Researcher: The target is an Fe2OG dioxygenase domain-containing protein from Alphaproteobacteria, and the binder is an 88-residue minibinder.

Target sequence: MTELTWRADNIETIANFLSAAECDDYVSWGEAIGFNDAPISTSMGMIMAKDVRNNERVMVDDRDRAQALYSRLSRHLAPSFQHRWQPVGLNERLRLYRYDVGQKFDWHRDSHFARDNGERSYFTFLIYLNDDFEGGATSFCDDTGLMPDGPLRIIPEKGMALLFHHPIMHRGDPVIRGRKYVLRTDVMYRRAR

Starting binder: MRRYPNLTDEEVDALLEAIRQGNIEEFRRLIQDIFRRNPAALEDALDFLYEMEDEEIEDAELYYYFFRAQSYLRRLARRHGLMGPRER

Where is the site?

Modeller: It spans strands and loops of the target, including Asp9, Glu12, the stretch around Gln82, Arg109, His112, Leu146 and Pro167. The binder meets it mainly through helices 3 and 4 and its C-terminal tail. All structures and binding outcomes here are computed, not measured.

Researcher: The first trial makes I57L, Y64E, F67I and R75L. What do the original residues touch?

Modeller: Loop residue Ile57 rests against target His112 and Arg120. In helix 4, Tyr64 contacts target Arg109 and hydrogen-bonds to Asp143, Phe67 lies against target Thr144, His165, Pro167 and Ile168, and Arg75 bonds to the target's Gly145 backbone. Predicted affinity falls, and no reliable pose emerges. Losing two aromatic rings may cost packing, but the four effects cannot be separated.

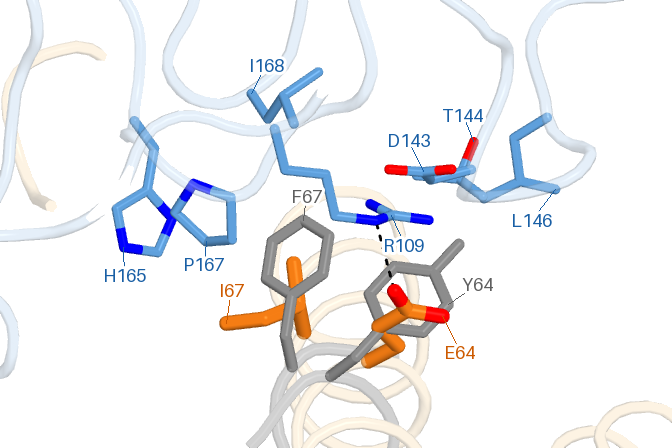
F67I and Y64E near target Arg109, Asp143 and Pro167, with old side chains gray, new ones orange and target residues blue. Throughout, dashed lines are the polar contacts of just the one model drawn; the text goes by what most predictions agree on, which may be fewer bonds.

Researcher: What about A60Y alone?

Modeller: Ala60, in helix 4, only grazes target Arg109. The mutation is predicted to weaken binding, and the binder's placement becomes uncertain. The larger ring may be hard to accommodate among its present neighbours.

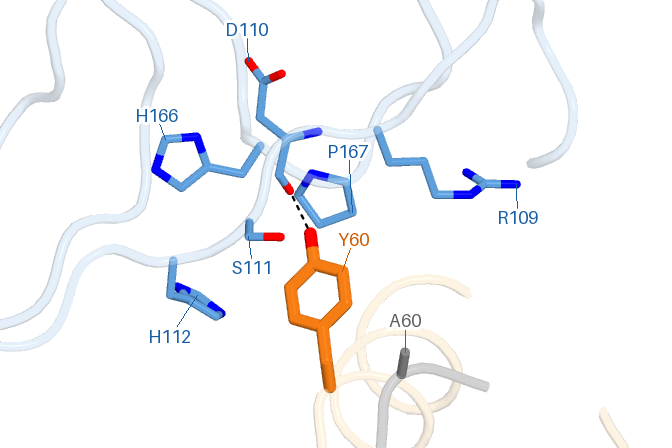
A60Y beside target Arg109, Asp110 and His112.

Researcher: And I24M?

Modeller: Ile24, in helix 2, has no lasting contact with the target. Predicted affinity rises, so Met24 enters the running best. It makes no lasting contact either, so the interface does not explain the gain.

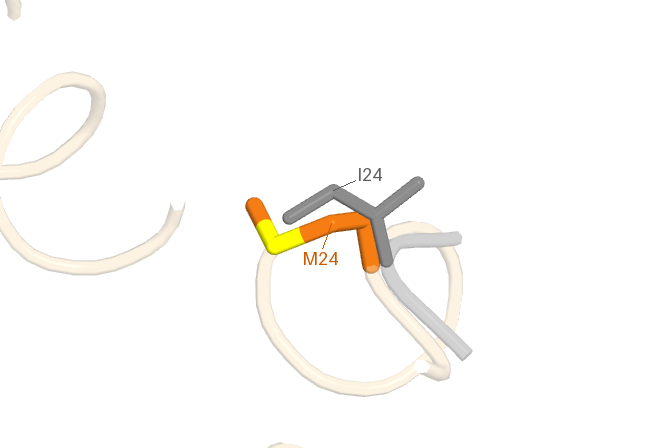
I24M, with no target residue close enough to draw.

Researcher: How does Y50N fare with Y64R?

Modeller: Tyr50, in helix 3, leans on target Gln82, while Tyr64 meets target Arg109 and Asp143. The pair ranks far lower, without a dependable pose. Arginine could repel target Arg109, and asparagine offers less packing surface than tyrosine; either might contribute.

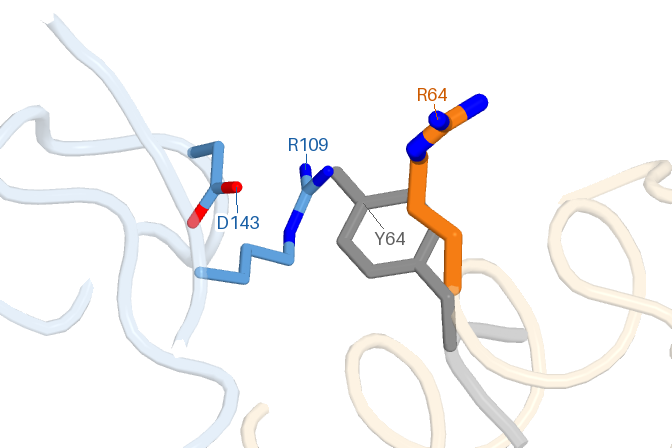
Y64R laid onto the earlier design's pose, beside target Arg109 and Asp143.

Researcher: Next come E51R, E58K, Y63Q and R75K.

Modeller: Glu51, in helix 3, forms salt bridges with target Arg84 and Arg191, and loop residue Glu58 brushes target His112. In helix 4, Tyr63 rests on target Pro167 and Arg75 on target Gly145. Predicted affinity falls. Arg51 now sits near the like charge of target Arg84, Lys58 and Gln63 have no stable partners, and Lys75 hardly reaches the surface. Repulsion and lost packing plausibly outweigh gains elsewhere, such as a bridge from binder Asp47 to target Arg84.

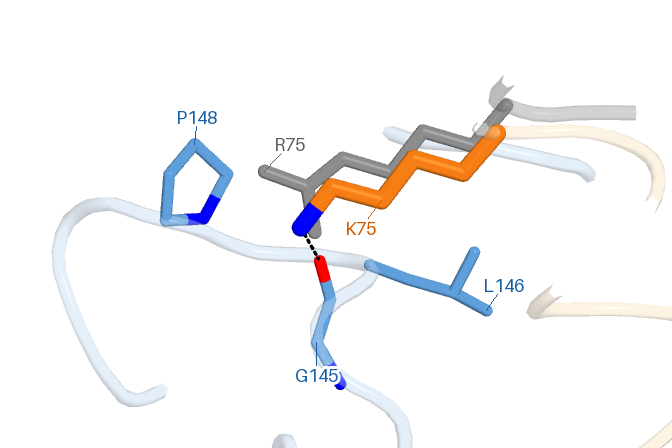
R75K near target Gly145, Leu146 and Pro148.

Researcher: What happens with R68Q and R75Y?

Modeller: Both are in helix 4, where Arg68 skims target Asp143 and Arg75 lies against target Gly145. Together they are predicted to strengthen binding, and both are kept. Gln68 just reaches target Thr144, while Tyr75 settles against target Leu146, which binder Ser71 leaves. Binder Arg28 also gains a bond to the target's Thr144 backbone. An aromatic ring suits an exposed leucine, though neither mutation is tested alone.

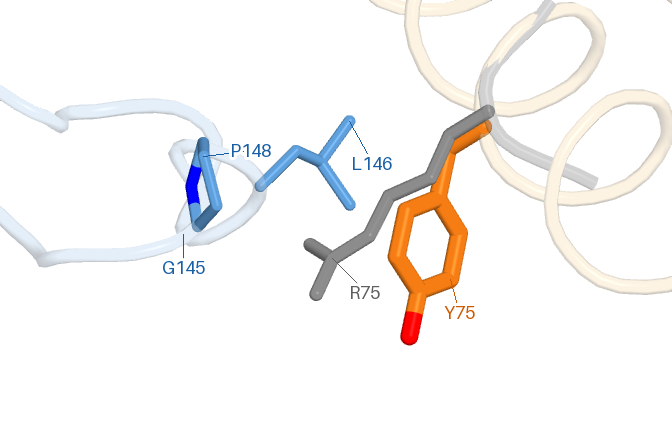
R75Y near target Gly145, Leu146 and Pro148.

Researcher: And E58K with A60T?

Modeller: Glu58 lightly touches target His112, and Ala60 has no regular partner. Predicted affinity is about unchanged, so the running best stands. Neither new residue engages the target, which probably explains why even a charge reversal matters little.

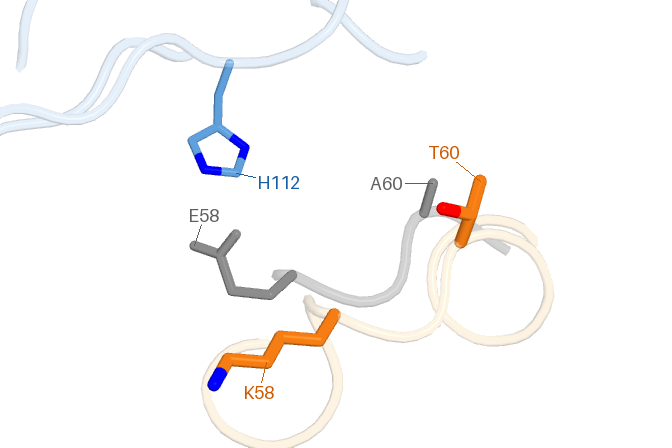
E58K and A60T near target His112.

Researcher: What of D47N, E53Q, E58S and Y72N?

Modeller: In helix 3, Asp47 grazes target His83 and Arg84, and Glu53 grazes target Gln82 and Tyr122. Glu58 brushes target His112, and Tyr72 in helix 4 covers target Leu146. Predicted affinity falls sharply. Asn47 and Gln53 hydrogen-bond to target His83 and Gln82, but Ser58 has no partner, Asn72 scarcely meets the leucine, and binder Asp54 loses its bridge to target Arg191. The new bonds may not repay the lost packing and the removal of acids near a basic patch.

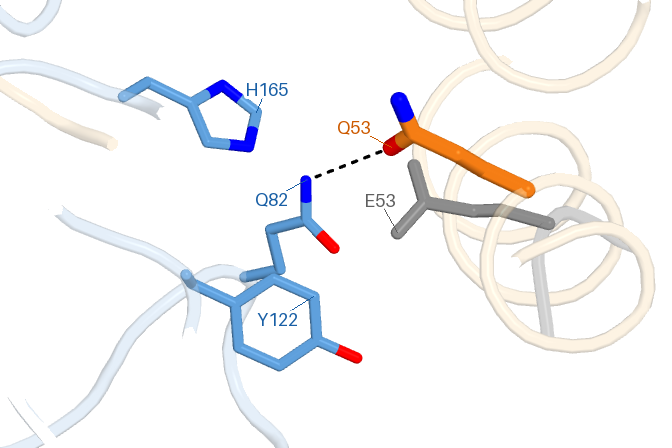
E53Q near target Gln82, Tyr122 and His165.

Researcher: What does R74Q do by itself?

Modeller: Arg74, in helix 4, makes a salt bridge with target Asp9. The variant ranks far lower. Gln74 only brushes target Asn10, and the bridge is gone. Since this is the sole mutation, it is good evidence that the predictions depend on a long, positive side chain here.

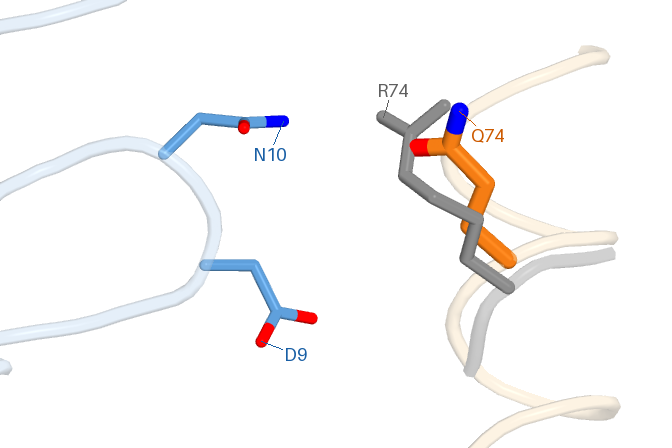
R74Q beside target Asp9 and Asn10.

Researcher: And the charge reversal R36E?

Modeller: Arg36, in helix 2, has no persistent target contact. Predicted affinity holds about level, and the mutation is not kept. Glu36 also stays clear of the target, so its charge seems unimportant.

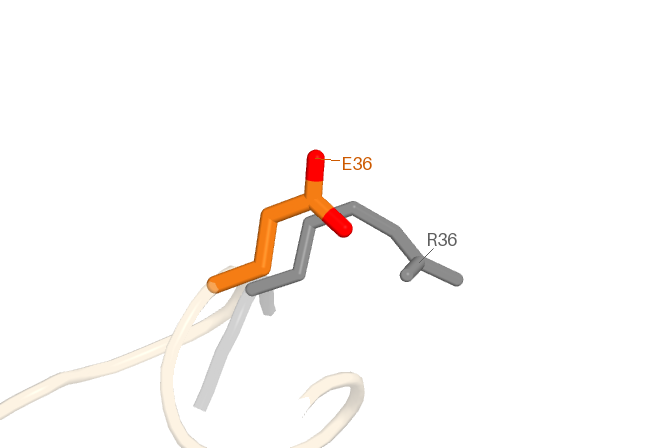
R36E, with no target residue near enough to show.

Researcher: What about Y64Q?

Modeller: Tyr64 lies along target Arg109 and hydrogen-bonds to target Asp143. The variant ranks about the same, so tyrosine stays. Gln64 gives up the aspartate but both contacts and hydrogen-bonds to the arginine. The ring therefore appears dispensable, and the earlier losses involving this position may reflect charge or the accompanying mutations.

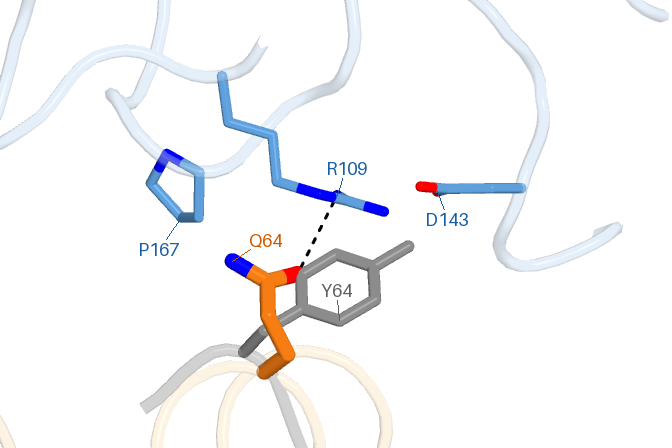
Y64Q near target Arg109, Asp143 and Pro167.

Researcher: How do E53L and Y63F fare?

Modeller: Glu53 sits at the edge of target Gln82 and Tyr122, and Tyr63 rests on target Pro167. The pair is predicted to weaken binding greatly. Neither replacement holds a contact, and binder Ile57 slips from target His112 and Arg120. Both mutations remove polar groups, which this partly polar surface may need.

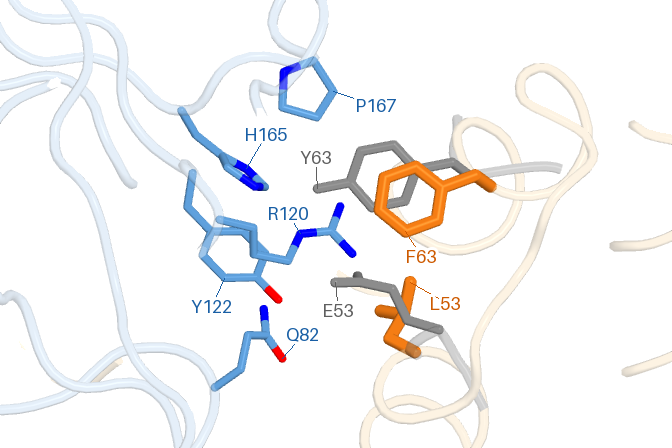
Y63F and E53L near target Gln82, Tyr122, His165 and Pro167.

Researcher: Now N38D, I57G, A60Y and R86G.

Modeller: Loop residue Asn38 and Ala60 have no settled partners. Ile57 contacts target His112 and Arg120, and Arg86 in the tail lies against target Trp6. Predicted affinity rises, and all four carry forward. Asp38 and Gly57 stay off the target, Tyr60 grazes target Arg109, and Gly86 skims target Trp6 and Glu12. Elsewhere, binder Tyr50, Asp54 and Gln70 gain contacts with target His83, Arg191 and Gln82, respectively. A60Y alone ranked lower earlier, so context matters; perhaps glycine at 57 gives the ring room or lets the loop adjust.

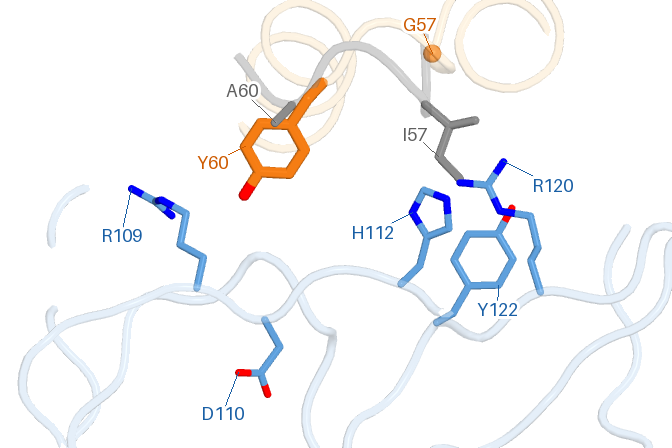
I57G and A60Y near target Arg109, Asp110, His112 and Arg120.

Researcher: What about F67M with R88K?

Modeller: Phe67 nestles against target His165, Pro167 and Ile168. Terminal Arg88 bridges to target Glu12, hydrogen-bonds to Asn10 and rests on Phe123. This variant ranks lower. Met67 loses target Ile168, while Lys88 keeps the bridge and adds contacts around target Phe81 but drops Asn10. The contacts just gained by binder Tyr50, Asp54 and Gln70 also vanish. The original ring and guanidinium group may seat the binder better, though their shares are unclear.

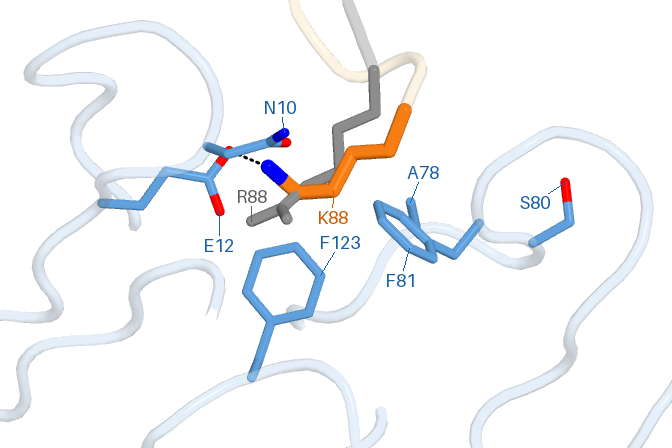
R88K near target Asn10, Glu12, Phe81 and Phe123.

Researcher: And E53L with Y72M?

Modeller: Glu53 now hydrogen-bonds to target Gln82, and Tyr72 lies against target Leu146. Predicted affinity falls steeply, leaving no trustworthy pose. Leucine cannot make that side-chain bond, and methionine lacks tyrosine's flat face. Every trial altering either position has ranked far lower, but always with other mutations present.

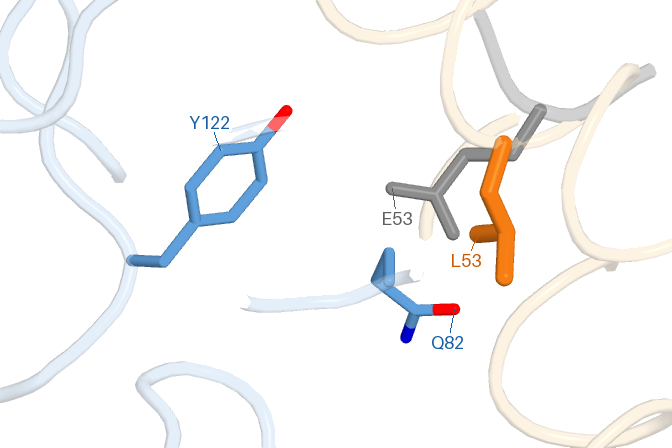
E53L beside target Gln82 and Tyr122.

Researcher: What comes of I31V and Y64V?

Modeller: Ile31, in helix 2, has no stable target contact, while Tyr64 touches and hydrogen-bonds to target Arg109. The pair is predicted to strengthen binding and joins the running best. Val31 remains off the interface, and Val64 still contacts the arginine. Binder Tyr60 now lies against that arginine and bonds to the target's Asp110 backbone, and binder Tyr63 gains target His112. The smaller valine may let these rings settle, although I31V could contribute.

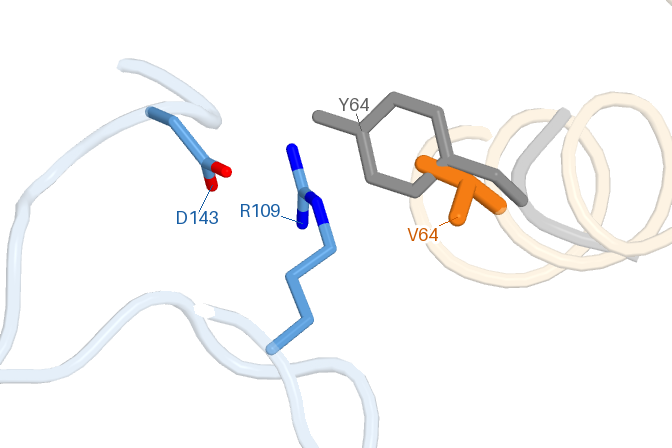
Y64V beside target Arg109 and Asp143.

Researcher: Next are R28Q, Y50H, Y60K and R88Q.

Modeller: Arg28, in helix 2, brushes target Thr144. Tyr50 rests on target Gln82 and His83, Tyr60 engages target Arg109 and Asp110, and Arg88 bridges to target Glu12 while contacting Phe81 and Phe123. The design ranks far lower, and its pose is unresolved. Likely causes include removing the charge that pairs with target Glu12 and placing lysine near target Arg109.

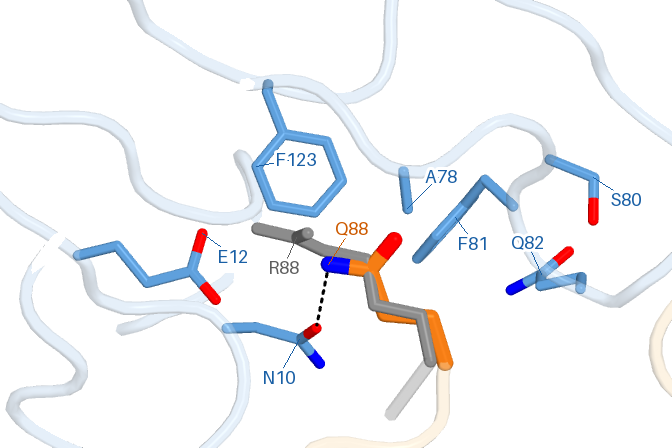
R88Q near target Glu12, Phe81 and Phe123.

Researcher: And A41G?

Modeller: Ala41, in helix 3, makes no sustained target contact. Predicted affinity is essentially unchanged, and alanine stays. Gly41 has no partner either, so the methyl group seems to matter little.

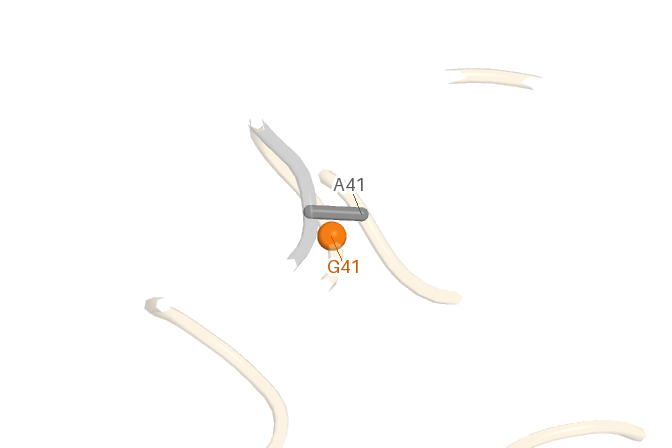
A41G, with no target residue within drawing range.

Researcher: Which design is best overall?

Modeller: The one carrying I24M, I31V, N38D, I57G, A60Y, Y64V, R68Q, R75Y and R86G. Its predicted affinity is far above the start's, and its interface is modelled with confidence.

Final binder: MRRYPNLTDEEVDALLEAIRQGNMEEFRRLVQDIFRRDPAALEDALDFLYEMEDEEGEDYELYVYFFQAQSYLRYLARRHGLMGPGER

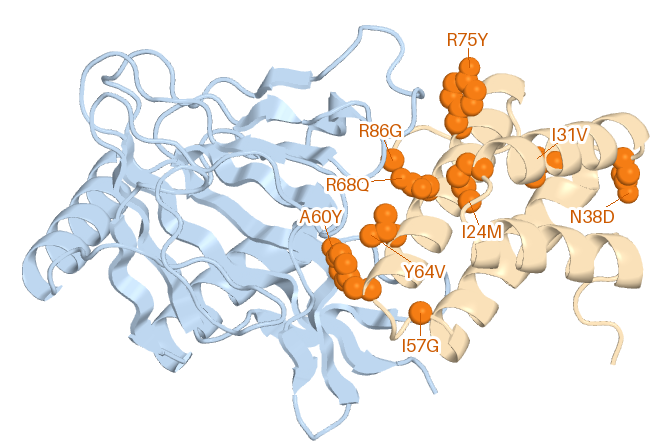
The final complex, with the target pale blue, the binder pale orange and side chains that differ from the start as orange spheres.

Researcher: What does this target want from a binder?

Modeller: The predictions favor positive residues facing its acids: binder Arg74 and Arg78 at target Asp9, and Arg88 at target Glu12. Arg74 has the clearest support. They also favor an acidic helix 3, with Asp54 bridging to target Arg84 and Arg191, and Asp47 and Glu53 hydrogen-bonding to target His83 and Gln82.

Aromatic rings supply most of the modelled packing: binder Tyr50 at target Gln82 and His83, Tyr60 at target Arg109, Tyr63 and Phe67 around target Pro167, and Tyr72 and Tyr75 on target Leu146. Position 64 accepts uncharged side chains, with valine in the best design, and Tyr60 is favored only in a setting that includes Gly57.

The predictions argue against neutralizing Arg74 and, less cleanly because the mutations came in groups, against putting positive charges beside target arginines, making position 53 hydrophobic, or replacing the rings at 50, 63, 67 and 72.